User: The target is transcription elongation factor GreA from Tissierellia bacterium.

Target sequence: MDNKGIILTRSGLEKAERELEFLRLVKKKEIAERIKEARLYGDLSENAEYDEAKNAQAENEFQIEKLENIIKFATILDEDDIPNDTVYIGTRVVVMDEATDENLTFEVVGALEADPFTHKVSNASPLGAGLIGRAVGDVAEIETPAGKVRYRIMEIARKGQ

Starting minibinder: PLSVLELYLRLARRGDVRRARFLFYVFMFPIDDDDDDDDDDEARRRFDRNFDRFYRRLLRRLQ

Computed backbone of the complex, before any changes:
Amino acid sequence: MDNKGIILTRSGLEKAERELEFLRLVKKKEIAERIKEARLYGDLSENAEYDEAKNAQAENEFQIEKLENIIKFATILDEDDIPNDTVYIGTRVVVMDEATDENLTFEVVGALEADPFTHKVSNASPLGAGLIGRAVGDVAEIETPAGKVRYRIMEIARKGQ
Amino acid sequence: PLSVLELYLRLARRGDVRRARFLFYVFMFPIDDDDDDDDDDEARRRFDRNFDRFYRRLLRRLQ
């Protein structure tokens, strides 16, 4: 079964909908105004401000489409169905990097809840996707363009336990 | 066990940008089966911009 990682809690869905609304209404208008202003003050064929605004526009449209697809296809997770013996959204895990023997802990969450400044790792990331469905003692091997890393699952717990 | 943020801060404190970038990919890069729709150069540039923004914020936390 292909795990695409489109699983959200109720709060994750609400966050996705708010972000989509912001991108469609607020951010889109801000970018349109930047483009308009750049054209008024750019009198050279290579207008860096115009180019930056167009890049922001393309990125905004990309994010809108991404959020629309996530919301359309997301499965809403009932928090009572979160397992405590396999890795899933809503579990906290401890893994060991087999190259360094160092233990790392994090919570597996949906893609829109992931935050690099917290201990939350997306189920759609290379690590999260490699761990979903596995149990204590299993090893996830993550291949990246820059190399491989192997993580052994040492602990799994439902968040809050 | 070390949290993900604690690991990043340790790497940033040591100036190990390569390892921080590698782990940023592992923890944060979304796996998408639509790779055929994206230009590989654009995906790489987007990742680099996102990492640079993250890493600058990480460095500010050390101060």

Model: All structures and binding changes here are computational predictions, not observations.

User: What does P30W+I31W+R57W do to the starting binder?

Model: It gives a large predicted loss. Originally, the binder's loop residue I31 makes a backbone hydrogen bond with target A124 and rests against A124, S125 and P126. Binder P30 only grazes that loop, while R57, in helix 3, meets target F117. The mutant cannot be placed reliably, so crowding by the tryptophans is only a guess. The starting sequence remains the working design.

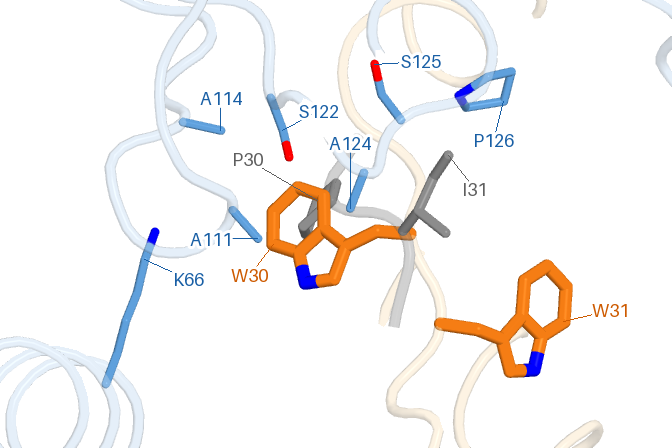
I31W and P30W near target A124, S125 and P126, with old side chains gray, new ones orange and target residues blue. The close-ups each come from a single predicted structure, whose polar contacts are dashed; a bond that most other predictions lack is treated as absent in the text.

User: How about L5Q+F29R+D33E?

Model: Predicted binding is weaker, so the changes are dropped. In helix 1, Q5 keeps leucine's contact with target F117 and adds a hydrogen bond to its backbone. In the binder's loop, R29 engages target P126 more than phenylalanine does, and E33 has no lasting partner. These contacts do not explain the loss.

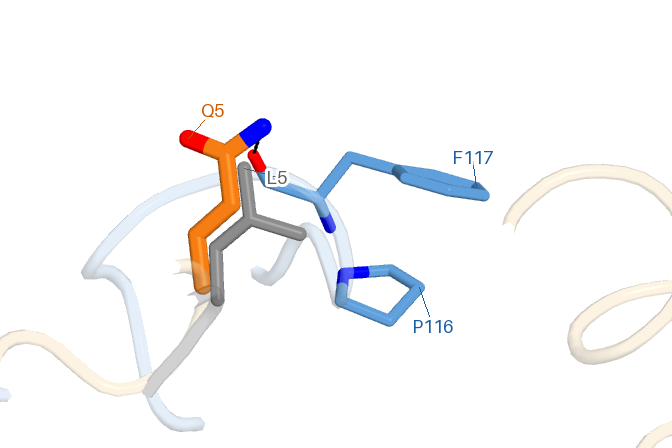
L5Q beside target P116 and F117.

User: What happens with R10N+F27R+I31V+R61Q?

Model: This is expected to hurt badly. In the working design, R10 forms a salt bridge with target E102, and F27, in helix 2, lies against target L127 while its backbone bonds to S125. Binder I31 and R61 meet target A124 and F117, respectively. No dependable complex emerges for the mutant. Putting a charge beside a nonpolar surface may be costly, but that change is not isolated.

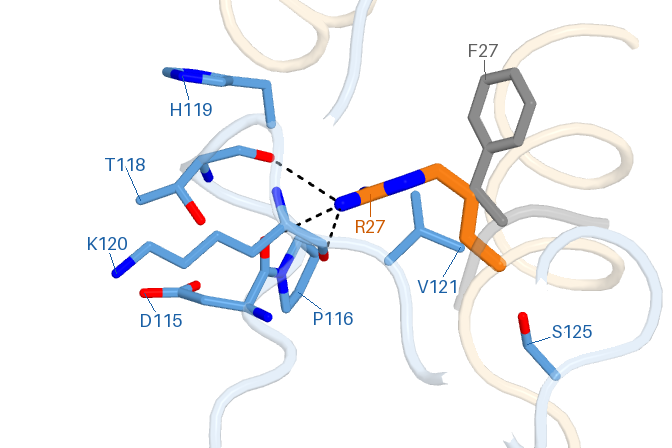
F27R with target D115, P116, V121 and S125.

User: And P1S+L2M+E6D?

Model: Predicted binding is about the same, and the working design stays. M2 preserves leucine's backbone hydrogen bonds with target N103 and T105 and its contact with L104. S1 gives up target V94 but hydrogen-bonds to T105, and position 6 has no stable partner either way. Pairing with this target strand relies on main-chain atoms, which may explain the tolerance.

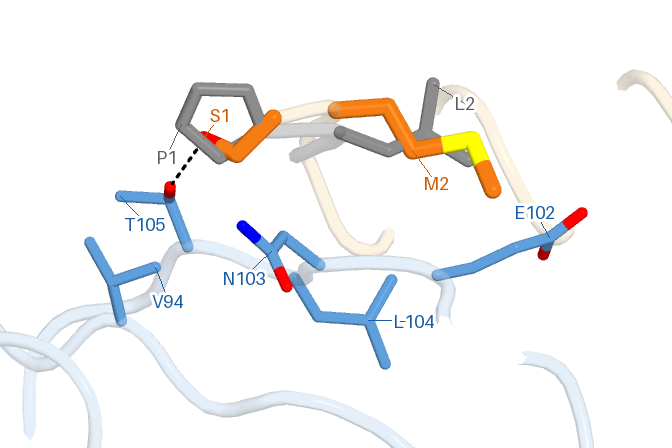
L2M and P1S beside target V94, N103, L104 and T105.

User: What about V26I+F29N+L58M?

Model: The mutant is predicted to bind more weakly. In helix 2, I26 keeps valine's backbone bond with target L127 and adds one to S125, but its packing shifts from L127 to P126 and Y151. Binder N29 stays peripheral, M58 still meets target F117, and I31 stops packing against target A124. The larger isoleucine might disturb the fit, though the other changes could contribute.

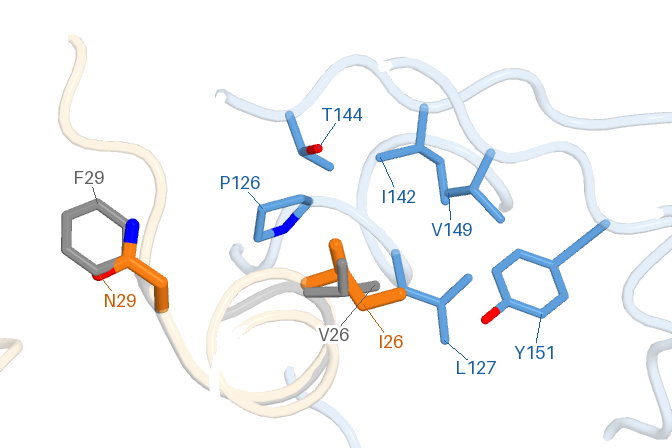
V26I and F29N near target P126, L127 and Y151.

User: How does L7N+M28L+R57F+L58F fare?

Model: It is predicted to be very harmful. Beforehand, binder L7 covers target L104, M28 touches target A114 and P116, and R57 and L58 lean on target F117. The mutant has no trustworthy placement to compare. Polar asparagine is plausibly a poor partner for leucine, but the blame cannot be divided.

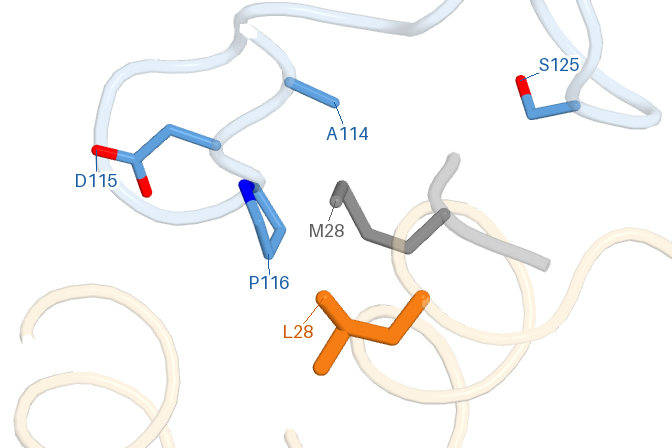
M28L beside target A114, D115 and P116.

User: What comes of L2I+S3P+M28F+I31P?

Model: A predicted gain, and this becomes the working design. At the end of helix 2, F28 keeps target P116 and trades A114 for D115 and V121. I2 retains the backbone pairing, P3 reaches target H119, and neighbouring V4 gains a backbone bond with target T105. P31, lacking an amide hydrogen, loses the bond to target A124 but still touches it. The aromatic ring and longer strand pairing may both contribute.

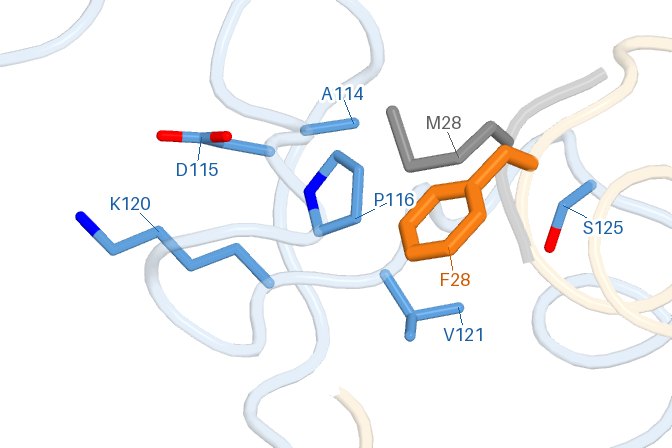
M28F among target A114, D115, P116 and V121.

User: From there, what does P1S+L5G+Y8F do?

Model: It is expected to help, and all three changes carry forward. G5 gives up leucine's packing against target F117 and H119, and its backbone hydrogen-bonds to H119 instead. S1 keeps only target N103, while position 8 still lacks a stable contact. Binder P3, V4 and F27 gain contacts with target T105, H119 and F106, respectively. Removing the leucine may let the binder settle closer.

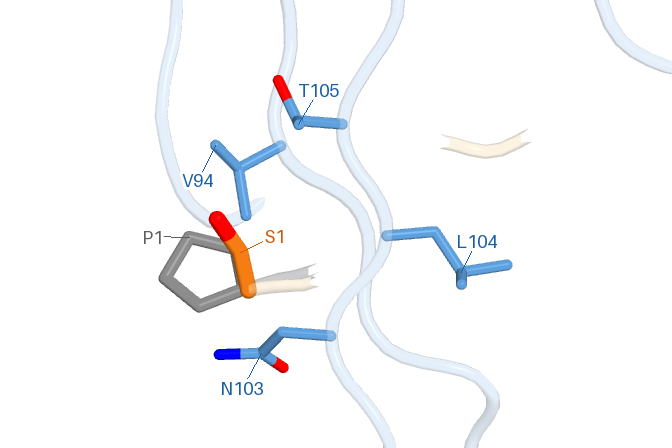
P1S near target V94, N103 and T105.

User: And F29I+F54Y+L58F?

Model: Predicted binding is much weaker. In helix 3, F54 sits against target P116 and F117, whereas Y54 holds neither and F58 now touches both. I29 remains marginal. The salt bridges from binder R10 and R19 to target E102 and D97 also disappear. The added hydroxyl and bulk may shift the whole binder, at a cost that new packing elsewhere does not repay.

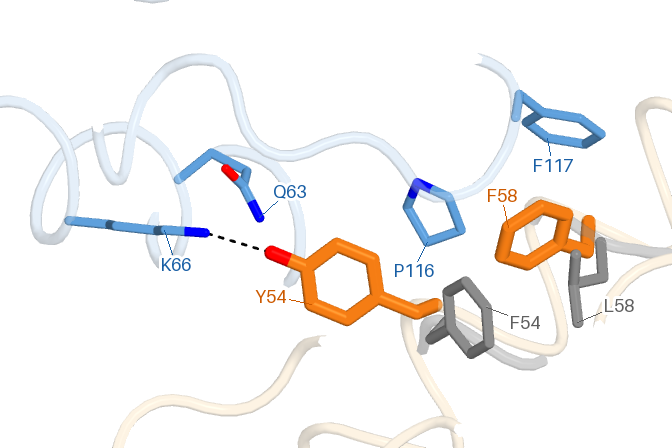
F54Y and L58F near target P116 and F117, with the old binder overlaid on the new pose.

User: What is the prediction for F28E+F54M+R57L?

Model: A large predicted loss. The working design uses F28 to cover target P116 and V121, F54 for target P116 and F117, and R57 for target F117. The mutant's position is too uncertain to read contacts from. A carboxylate probably suits this nonpolar patch poorly, although the helix 3 changes may matter too.

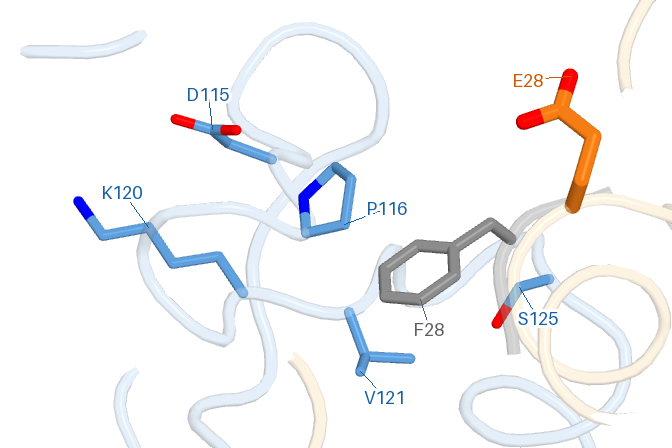
F28E beside target D115, P116 and V121.

User: How about S1Q+R10H+F22W+F29Y?

Model: This set is expected to hurt considerably. H10, shorter than arginine and mostly uncharged, loses the salt bridge to target E102. In helix 2, W22 keeps target T144 and A146 but exchanges V149 for P145, and binder V26 loses target V149 as well. Q1 adds target V94 and T105, and Y29 meets target P126, apparently without making up the difference.

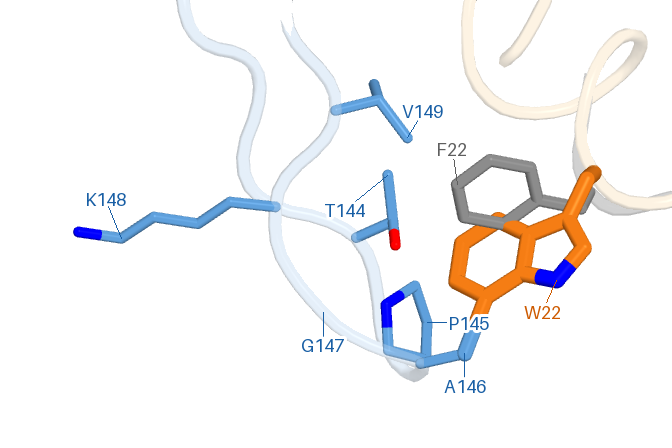
F22W against target T144, P145, A146 and V149.

User: What does P30D+D32N+D33A do?

Model: The mutant is predicted to bind more tightly and becomes the working design. These loop positions hardly engage the target: position 30 brushes target A111 instead of A124, position 32 stays unengaged, and position 33 loses a faint contact with target K4. Binder F27 does gain target V121, but the contacts offer no clear explanation.

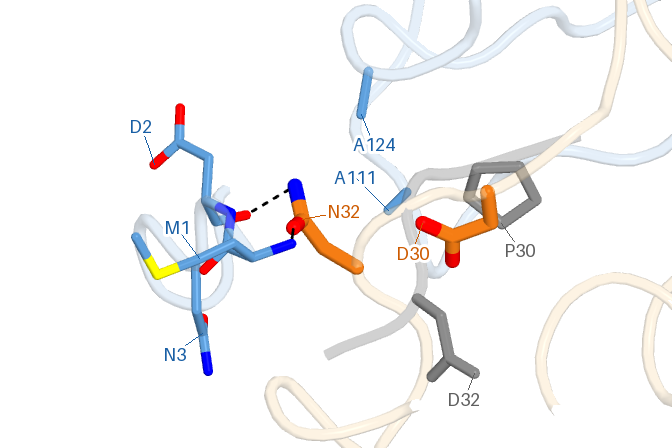
D32N and P30D with target M1, D2, N3, A111 and A124.

User: And I2L+G5L+F28M+E42D?

Model: That is predicted to be harmful. Three changes restore starting residues. L2 keeps isoleucine's contacts, but L5 replaces the backbone bond to target H119 with side-chain packing, and M28 leaves target D115 and V121 for A114. Binder F27 also loses target F106, while D42 stays out of contact. This fits a preference for glycine at 5 or a ring at 28, without separating them.

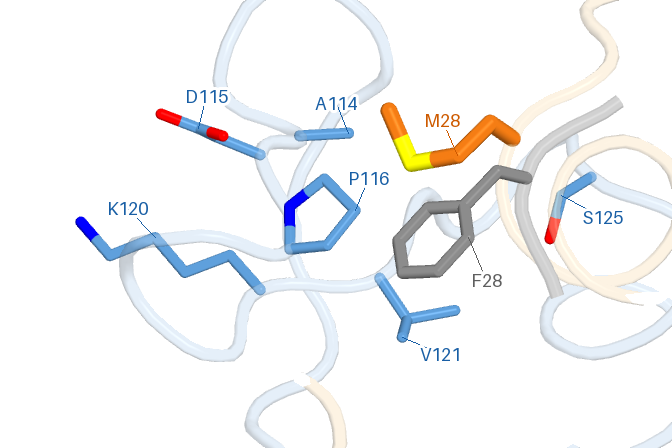
F28M among target A114, D115, P116 and V121.

User: What happens with P3E+E6R+L7K+F54D?

Model: Predicted binding is far weaker. In the working design, P3 touches target T105 and H119, E6 skims that histidine, L7 covers target L104, and F54 covers target P116 and F117. No reliable arrangement is found for the mutant. Three nonpolar contact residues become charged, and burying those charges would probably be expensive.

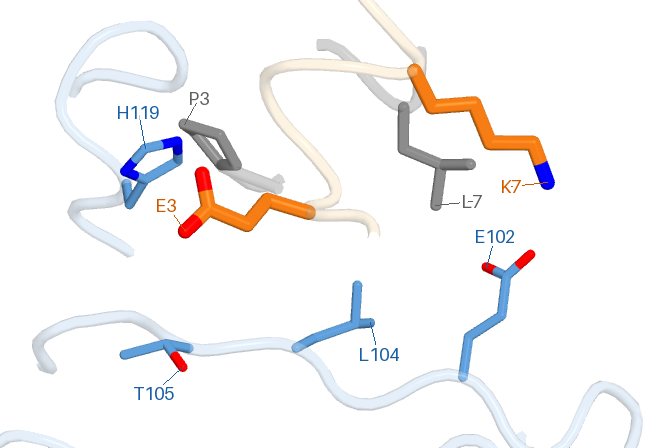
P3E and L7K near target E102, L104, T105 and H119.

User: How does V4S+F27Y+F54M compare?

Model: It brings a large predicted loss. Binder F27 nestles among target L104, F106, V121, L127 and Y151; of these, Y27 keeps only V121 and L127. S4 retains its backbone bond but loses target H119, while M54 keeps phenylalanine's partners. A hydroxyl may fit poorly in the hydrophobic pocket, though tyrosine is not tested alone.

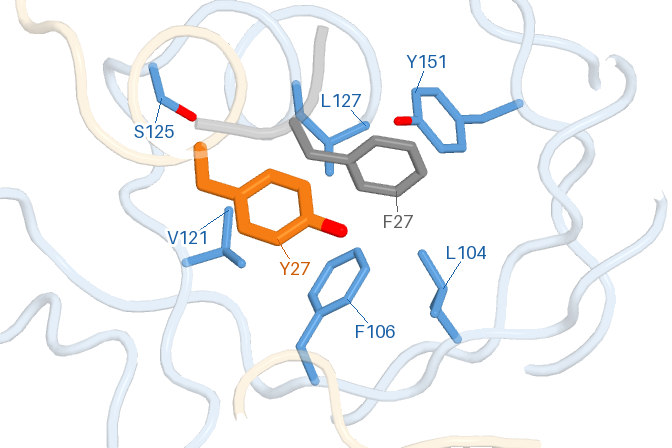
F27Y among target L104, F106, V121, L127 and Y151.

User: What about L23M+D36R+R61K?

Model: It is predicted to be harmless but no improvement, so it is not kept. M23 stays at the fringe near target Y151, and K61 touches target F117 as arginine does. In the loop, R36 gains a salt bridge with target E59 and contact with F62, where aspartate has no partner. Extra contacts need not strengthen predicted binding.

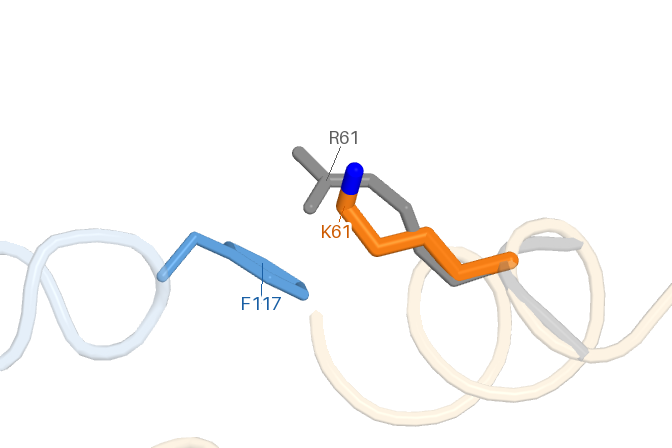
R61K beside target F117, with the old binder overlaid on the new pose.

User: And I2V+F28W+R61I?

Model: Predicted binding is essentially unchanged, and the working design stands. V2 keeps the backbone pairing but loses target L104. W28 still covers target P116 and V121, loses D115, and hydrogen-bonds to the backbone of K120. I61 maintains contact with target F117. Position 28 seems to accept a larger ring, unless opposing effects cancel.

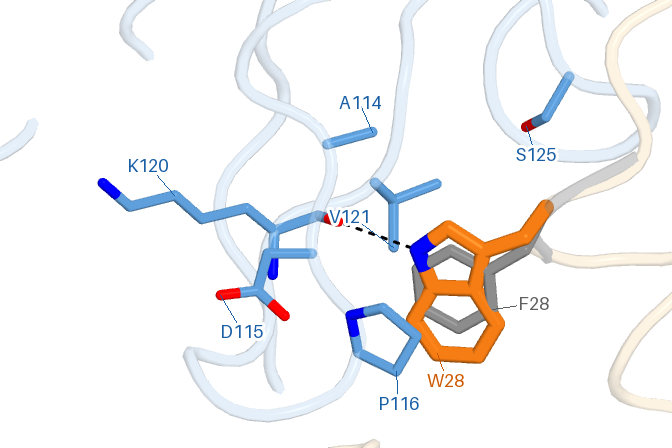
F28W near target P116, K120 and V121.

User: What does I2L+R10P+F28V+R57N do?

Model: The mutant is predicted to bind much more weakly. P10 loses the salt bridge with target E102 and may distort helix 1. The small V28 retains only target P116, and N57 scarcely reaches target F117. L2 preserves its contacts, making the other changes likelier causes.

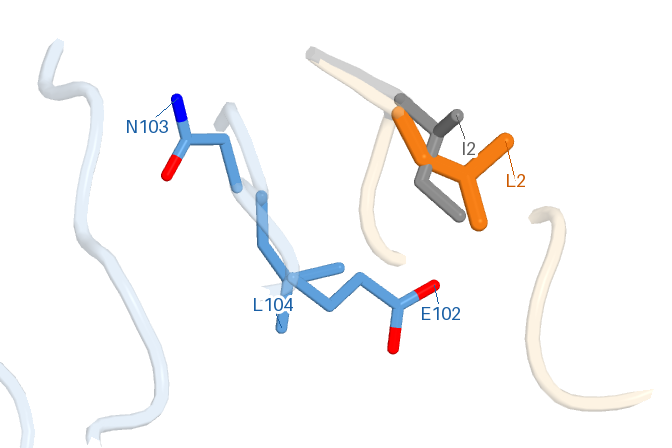
I2L beside target E102, N103 and L104.

User: Which design is best overall?

Model: The one combining L2I+S3P+M28F+I31P, P1S+L5G+Y8F and P30D+D32N+D33A. Its predicted binding is far stronger than the starting design's, and its interface is modelled with confidence.

Final sequence: SIPVGELFLRLARRGDVRRARFLFYVFFFDPNADDDDDDDDEARRRFDRNFDRFYRRLLRRLQ

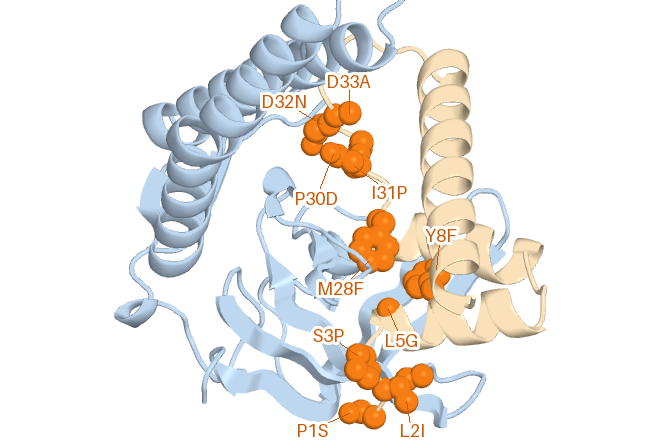
The whole final complex, with the target pale blue, the binder pale orange and side chains that differ from the start as orange spheres.

User: So what does this target want from a binder?

Model: Every mutant combines changes, so individual preferences are inferences. The predictions favor backbone pairing from binder positions 2 and 4 to target N103 and T105. Several nonpolar side chains fit at 2, and the best design follows with proline, valine and glycine beside target H119. Leucine at 7 covers target L104, while arginines at 10 and 19 pair with target E102 and D97.

In helix 2, they favor phenylalanine at 27 for the pocket around target F106 and L127, and phenylalanine or tryptophan at 28 against target P116 and V121. Binder F22, Y25 and V26 cover the target surface around T144 and V149, and the backbones of 26 and 27 bond to target L127 and S125. In helix 3, F54, R57 and L58 gather around target F117, while position 61 accepts arginine, lysine or isoleucine.

The predictions argue against polar or charged residues at 7, 27 and 54, even tyrosine at the latter two. They also disfavor small or acidic residues at 28, tryptophans at 30 and 31, and replacing R10 or R57.